The target was a DUF1236 domain-containing protein from Microvirga.

Target sequence: MKATMLAAATAVGLMAAVPAGAQTSVTTTTTETTGSITIAPEKRTVIRQRLSTAKPVTVKENVTVGWTVPETVELQTVPDTIVSDIPSVKGYSYFVYNDDVVLVDPKTRKVVTIVE

Starting binder sequence: SREMRRRIRDMLLRPINEFETFLEYFVLFARQNLGPEEARMARRIAKFYRREARFLRRLIRRAFN

A model of the two together, with the target as the first chain:
Amino acid sequence: MKATMLAAATAVGLMAAVPAGAQTSVTTTTTETTGSITIAPEKRTVIRQRLSTAKPVTVKENVTVGWTVPETVELQTVPDTIVSDIPSVKGYSYFVYNDDVVLVDPKTRKVVTIVE
Amino acid sequence: SREMRRRIRDMLLRPINEFETFLEYFVLFARQNLGPEEARMARRIAKFYRREARFLRRLIRRAFN
């Protein structure tokens, strides 16, 4: 399998055109735990592109939604330029872990979502 | 010129961003419509390609900074 990104993106142009969100209109039926947020796929790409270059943090625990981030981890505030594009992340902080952008509620220091 | 390099950089980065967005939908589709094994495989595949995309994006930014 070739890892050529450019060729893969242009060759297809189908499949993913399906409105995959139609059957998820009721995803709030109790699957998610309190303290998490959902970010649309397009916005997750923006977050990854803009924030994943921040200094990565090393932690020994598994980083999962709902995990309380130790005080030793320095959190960075989501920039206003991103908040204007993605209002749902207003007021959250983040850190980079294993090339993932981890969004954290600074008041509770709990992980609200992870952008892989 | 500096403006032209920035415009070329943005033009090259756009399809990479679109590809990563496709990967997000791919993983979502698998999670919502296929079994847990297929969803796990989709996340692994997407993670592999996101790492390749990150490397390529870094190269583009270095070439056209």

No binding measurements entered this work; every structure and outcome is a computed prediction.

## Step 1: Thr21

Swapping binder threonine 21 to asparagine was predicted to impair binding, so the starting design remained the reference, the best design so far. Neither version could be placed reliably on the target, which left no contacts to explain the difference.

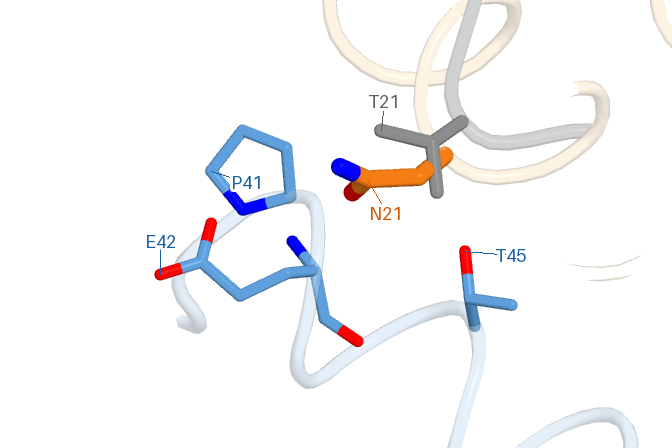
Threonine 21 (old side chain, gray) to asparagine (new side chain, orange), with target Pro41, Glu42 and Thr45 (blue). Dashes in these pictures mark polar contacts in a single prediction; some don't hold up in repeat predictions, and the text doesn't count them.

## Step 2: Arg54

Arginine 54 to histidine also impaired predicted binding and was dropped. The binder's position was still uncertain, so no particular interaction could be blamed.

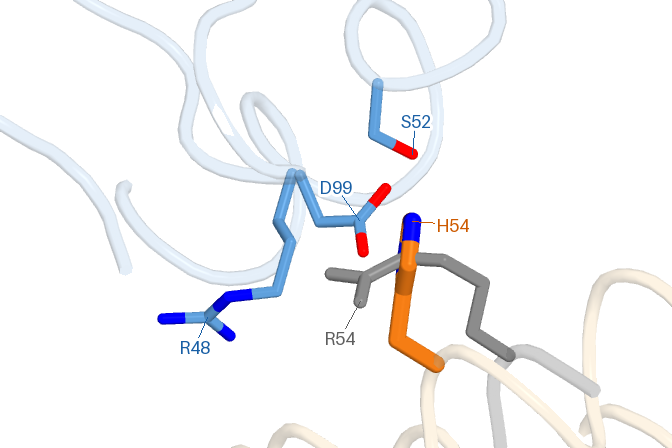
Arginine 54 to histidine, with target Arg48, Ser52 and Asp99.

## Step 3: Arg50

Arginine 50 to phenylalanine, in the binder's second helix, was predicted to improve binding greatly and gave a new reference. The binder now adopted a defined position, with Phe50 against target Arg48. An aromatic ring can lie along an arginine side chain, whereas the original positive charge may have been repelled.

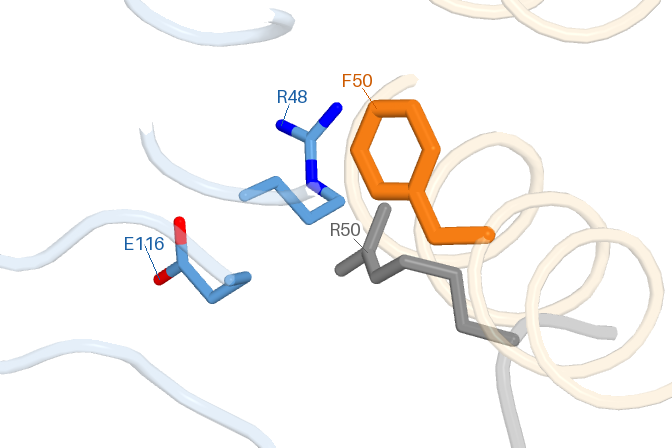
Arginine 50 to phenylalanine, with target Arg48 and Glu116.

## Step 4: Phe50

Changing phenylalanine 50 to asparagine impaired modelled binding, and Phe50 stayed. Asn50 still rested against target Arg48, but its small amide probably offered a poorer surface than the ring. The binder also moved, bringing its Arg43 near the like charge of target Arg48, while its Tyr25 and Leu28 left target Ala22 and Val26, respectively.

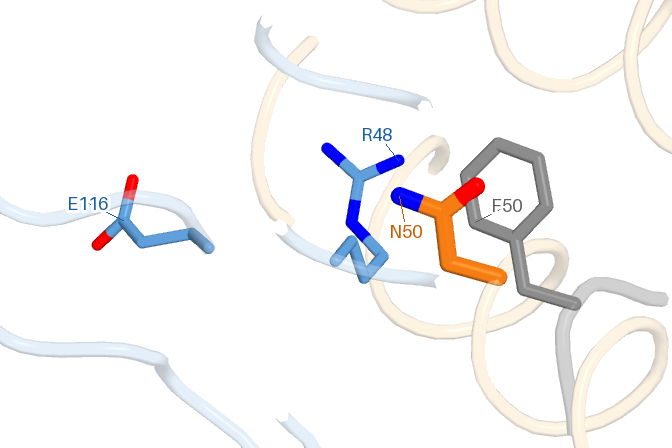
Phenylalanine 50 to asparagine, with target Arg48 and Glu116.

## Step 5: Phe26

Phenylalanine 26 to glutamate, in the first helix, was predicted to improve binding and was carried forward. Phe26 had no consistent partner, and Glu26 only grazed target Gly13, so direct contact explained little. The binder repositioned: its Leu28 moved from target Val26 to Pro41, and its Tyr25 left target Ala22. The benefit may have come from this new seating.

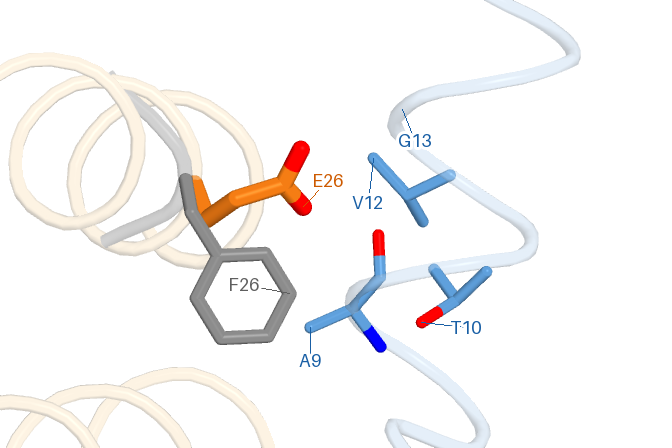
Phenylalanine 26 to glutamate, with the old binder overlaid on the new pose and target Ala9, Thr10, Val12 and Gly13 drawn.

## Step 6: Glu24

The swap of glutamate 24 to alanine severely impaired predicted binding and was rejected. From the first helix, Glu24 had lain against target Pro41 and Arg44 and formed salt bridges with Arg44 and Arg48. With alanine, which cannot pair with either charge, the binder had no reliable placement, suggesting that this glutamate was an anchor.

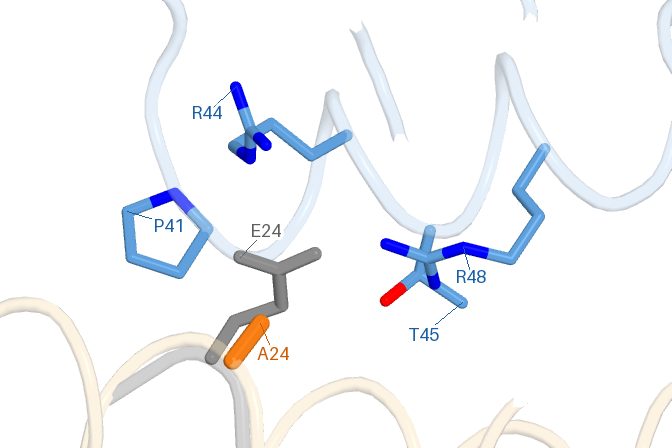
Glutamate 24 to alanine, overlaid on the earlier pose, with target Pro41, Arg44, Thr45 and Arg48.

## Step 7: Leu28

Leucine 28 to phenylalanine was predicted to impair binding, and the reference stood. Both side chains reached target Pro41 from the first helix, although the binder shifted. The larger, stiffer ring may have fitted less well, but the contacts gave no clear cause.

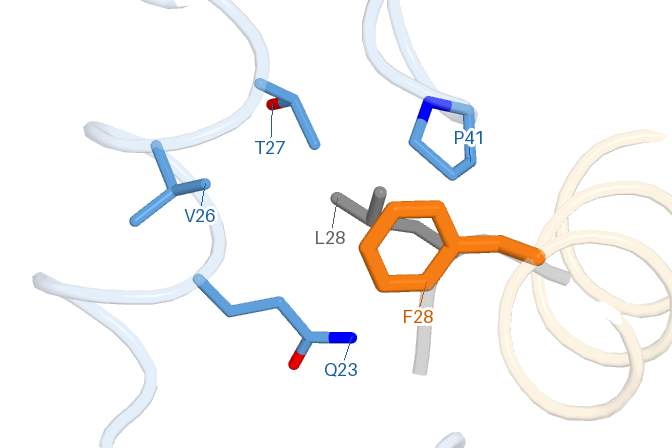
Leucine 28 to phenylalanine, with target Gln23, Val26, Thr27 and Pro41.

## Step 8: Tyr25

Tyrosine 25 to valine impaired computed binding and was discarded. Tyr25, in the first helix, had covered target Pro41 and Glu42 and hydrogen-bonded to the latter. Valine kept only the proline contact, so its shorter reach and lack of a hydroxyl plausibly caused the loss.

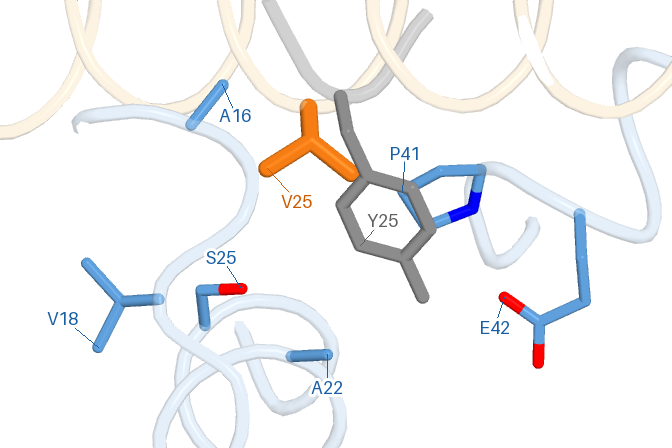
Tyrosine 25 to valine, with target residues including Ala22, Pro41 and Glu42.

## Step 9: Phe50

Returning phenylalanine 50 to arginine was predicted to impair binding sharply, so the ring was retained. In the reference it sat against target Arg48 and Glu116; after the reversal, no dependable binding position emerged. The nearby glutamate apparently could not make a positive charge acceptable here.

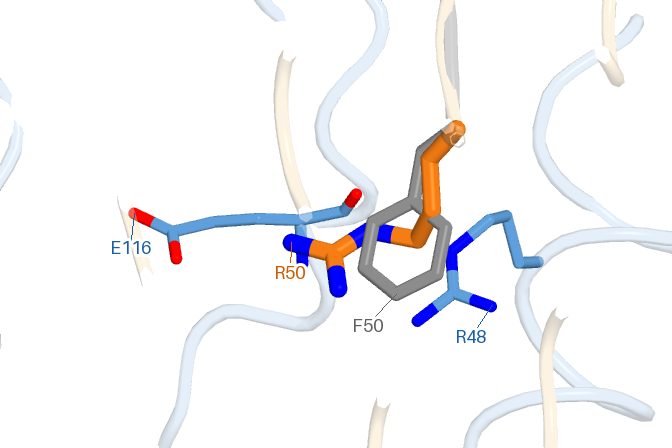
Phenylalanine 50 to arginine, overlaid on the earlier pose, with target Arg48 and Glu116.

## Step 10: Phe29

Phenylalanine 29 to asparagine left predicted binding about the same and was not adopted. Phe29, in the first helix, had leaned on target Ala16, whereas Asn29 found no lasting partner as the binder moved. That hydrophobic contact therefore seemed to contribute little.

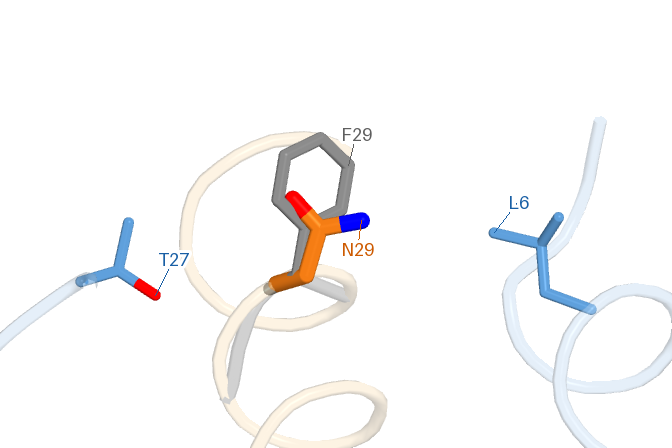
Phenylalanine 29 to asparagine, with the old binder overlaid on the new pose and target Leu6 and Thr27 drawn.

## Step 11: Phe50

Swapping phenylalanine 50 to glutamate greatly impaired modelled binding, leaving the reference in place. Glutamate could in principle have paired with target Arg48, yet the binder's placement became uncertain. Loss of the ring's packing, perhaps compounded by repulsion from target Glu116, was a likely cause.

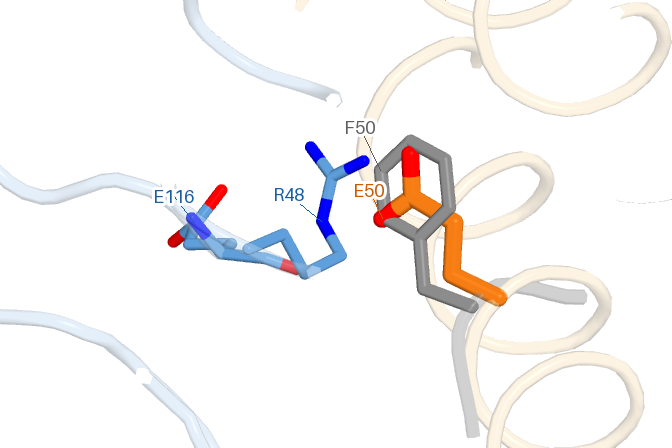
Phenylalanine 50 to glutamate, overlaid on the earlier pose, with target Arg48 and Glu116.

## Step 12: Tyr25

Tyrosine 25 to arginine was predicted to impair binding and was set aside. In a shifted pose, Arg25 still met target Pro41 and formed a salt bridge with Glu42, replacing tyrosine's packing and hydrogen bond there. Together with the valine result, this suggested that a hydroxyl-bearing ring suited the site better than a charge or a small hydrophobic group.

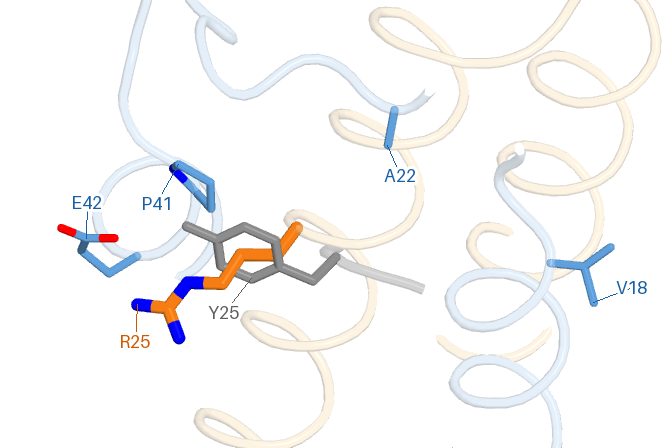
Tyrosine 25 to arginine, with target Val18, Ala22, Pro41 and Glu42.

## Step 13: Phe29

Phenylalanine 29 to tyrosine made no appreciable difference to predicted binding, and Phe29 remained. The binder moved, and the ring traded target Ala16 for Val12. As with asparagine, the result implied little dependence on a specific partner.

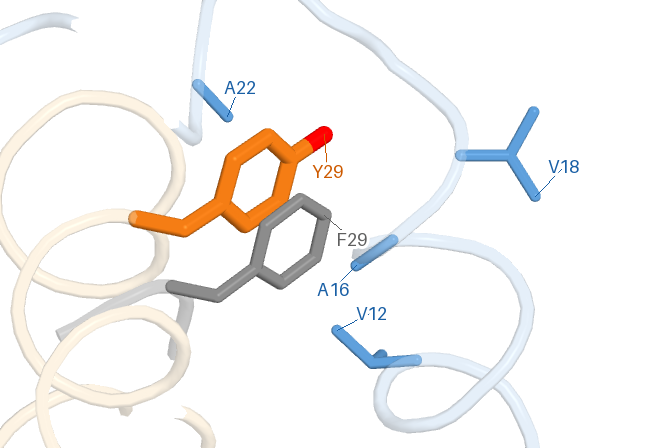
Phenylalanine 29 to tyrosine, with target Val12, Ala16, Val18 and Ala22.

## Step 14: Phe50

For phenylalanine 50 to serine, the prediction was strongly impaired binding, and the swap was dropped. The binder again lacked a well-defined position. Because serine is uncharged, this pointed to the ring's broad contact with target Arg48 and Glu116 as valuable in itself, beyond avoiding repulsion.

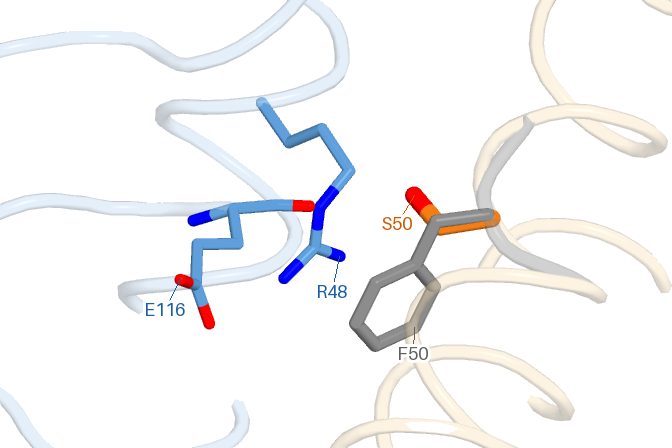
Phenylalanine 50 to serine, overlaid on the earlier pose, with target Arg48 and Glu116.

## Step 15: Gln32

Glutamine 32 to glutamate was essentially neutral for computed binding and was not kept. Gln32, in the first helix, had no regular target contact, and Glu32 merely brushed target Val26 after the binder shifted. The added charge appeared to have nothing to pair with.

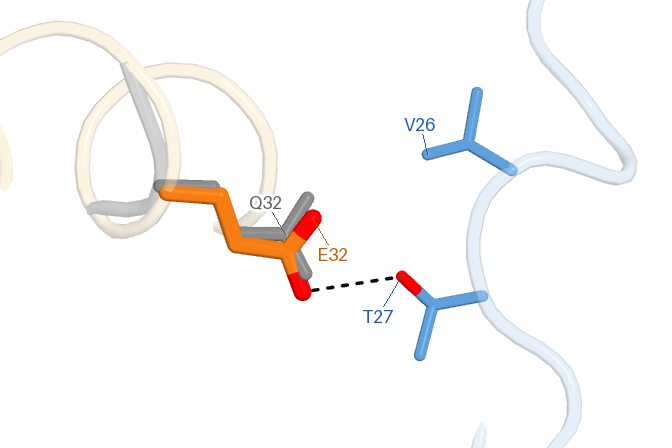
Glutamine 32 to glutamate, with the old binder overlaid on the new pose and target Val26 and Thr27 drawn.

## Step 16: Asn17

Asparagine 17 to threonine, in the first helix, was predicted to improve binding and entered the reference. Asn17 had touched target Thr45 and hydrogen-bonded to Gln49. Thr17 preserved that bond and packed against Gln49 itself, and in the adjusted pose binder Glu20 gained a hydrogen bond to the same glutamine. This closer engagement of Gln49 probably accounted for the gain.

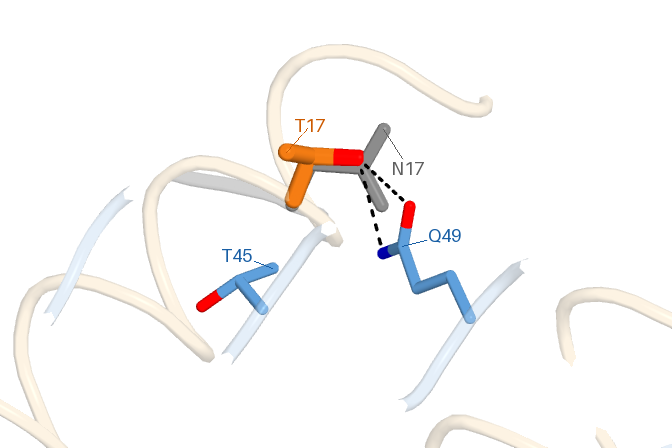
Asparagine 17 to threonine, with the old binder overlaid on the new pose and target Thr45 and Gln49 drawn.

## Step 17: Phe55

Changing phenylalanine 55 to tyrosine left modelled binding roughly unchanged, and the reference was retained. Although the pose moved, neither ring at this second-helix position engaged the target consistently, which fitted the lack of effect.

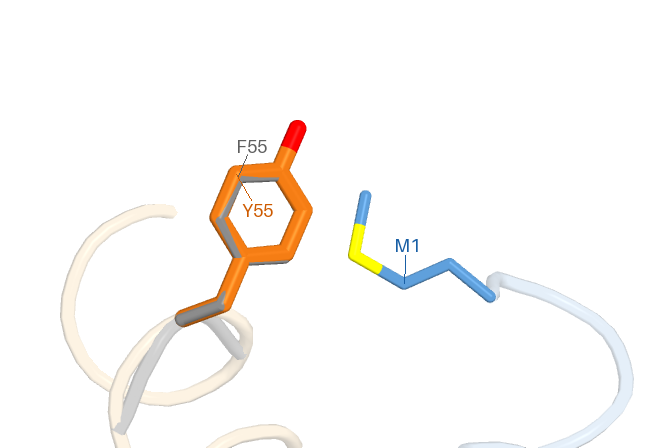
Phenylalanine 55 to tyrosine, with the old binder overlaid on the new pose and target Met1 drawn.

## Step 18: Lys47

Lysine 47 to arginine had no clear effect on predicted binding and was not carried forward. Lys47, in the second helix, had formed a salt bridge with target Asp100 and lain against Glu116; Arg47 only skimmed both. As the binder shifted, its Arg51 gained a salt bridge with target Asp99 and a hydrogen bond to the backbone of target Asn98. Binder Arg43 moved away from the like charge of target Arg44, but binder Thr17 lost its packing against target Gln49. These changes may have cancelled out.

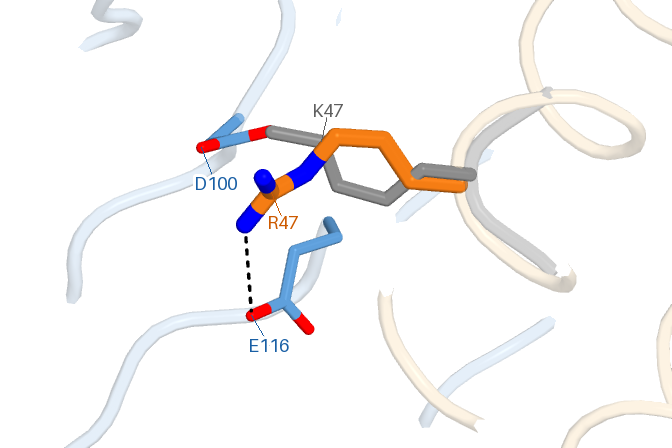
Lysine 47 to arginine, with the old binder overlaid on the new pose and target Asp100 and Glu116 drawn.

## Step 19: Arg54

Arginine 54 to asparagine was predicted to impair binding severely and was rejected. Arg54 had extended from the second helix to pack against target Asp99 and form a salt bridge with it. The shorter, neutral Asn54 made only glancing contact with target Arg48, Ser52 and Asp99, and binder Thr21 slipped off target Pro41. The salt bridge had probably helped to hold the whole binder in register.

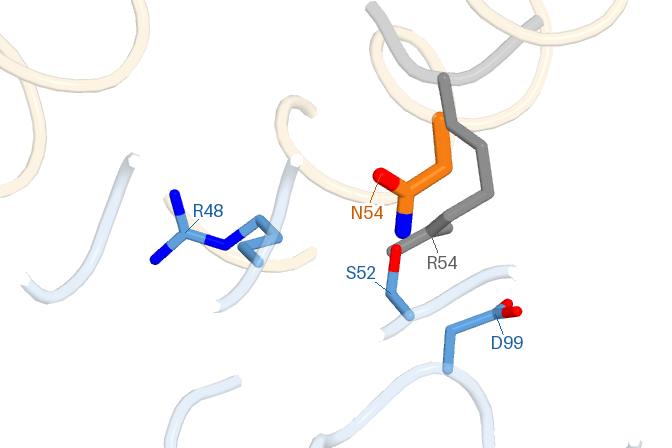
Arginine 54 to asparagine, with target Arg48, Ser52 and Asp99.

## The resulting design

The overall best design was the reference from step 16. It combined arginine 50 to phenylalanine, phenylalanine 26 to glutamate and asparagine 17 to threonine. Its predicted binding was greatly improved over the start, and its interface was modelled with confidence.

Final binder sequence: SREMRRRIRDMLLRPITEFETFLEYEVLFARQNLGPEEARMARRIAKFYFREARFLRRLIRRAFN

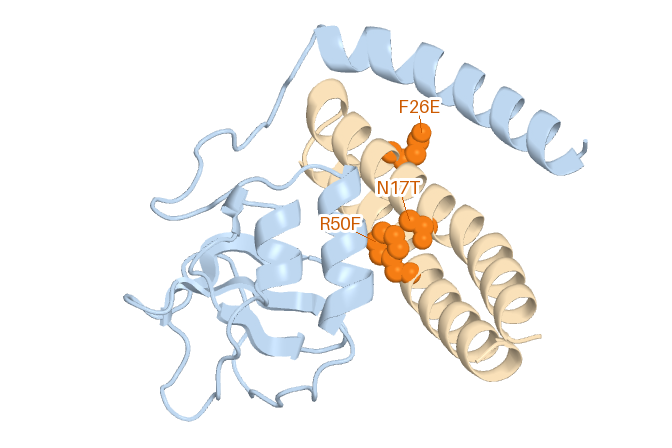
The whole final complex, with the target pale blue, the binder pale orange and the side chains that differ from the start as orange spheres.

## What the predictions favored

The predictions favored a binder that used both helices to combine aromatic packing with complementary charges. Three binder positions stood out: phenylalanine at 50 against target Arg48 and Glu116, an acidic side chain at 24 bridging target Arg44 and Arg48, and a long, basic one at 54 reaching target Asp99.

Around these, tyrosine was preferred at 25 for target Pro41 and Glu42, leucine at 28 for Pro41, and threonine at 17 for target Gln49. Binder Thr21 hydrogen-bonded to target Thr45 in the final model, and binder Lys47 paired with target Asp100, although arginine served about equally at 47. Binder Glu20, Arg43 and Arg57 also made contacts but were never varied. Glutamate was favored over phenylalanine at 26, apparently indirectly.

The predictions argued most strongly against charged or small polar residues at 50 and against removing the charge and reach of 24 or 54. They also disfavored valine or arginine at 25, phenylalanine at 28 and, in the starting design, asparagine at 21. The swaps tried at 29, 32 and 55 offered no predicted advantage.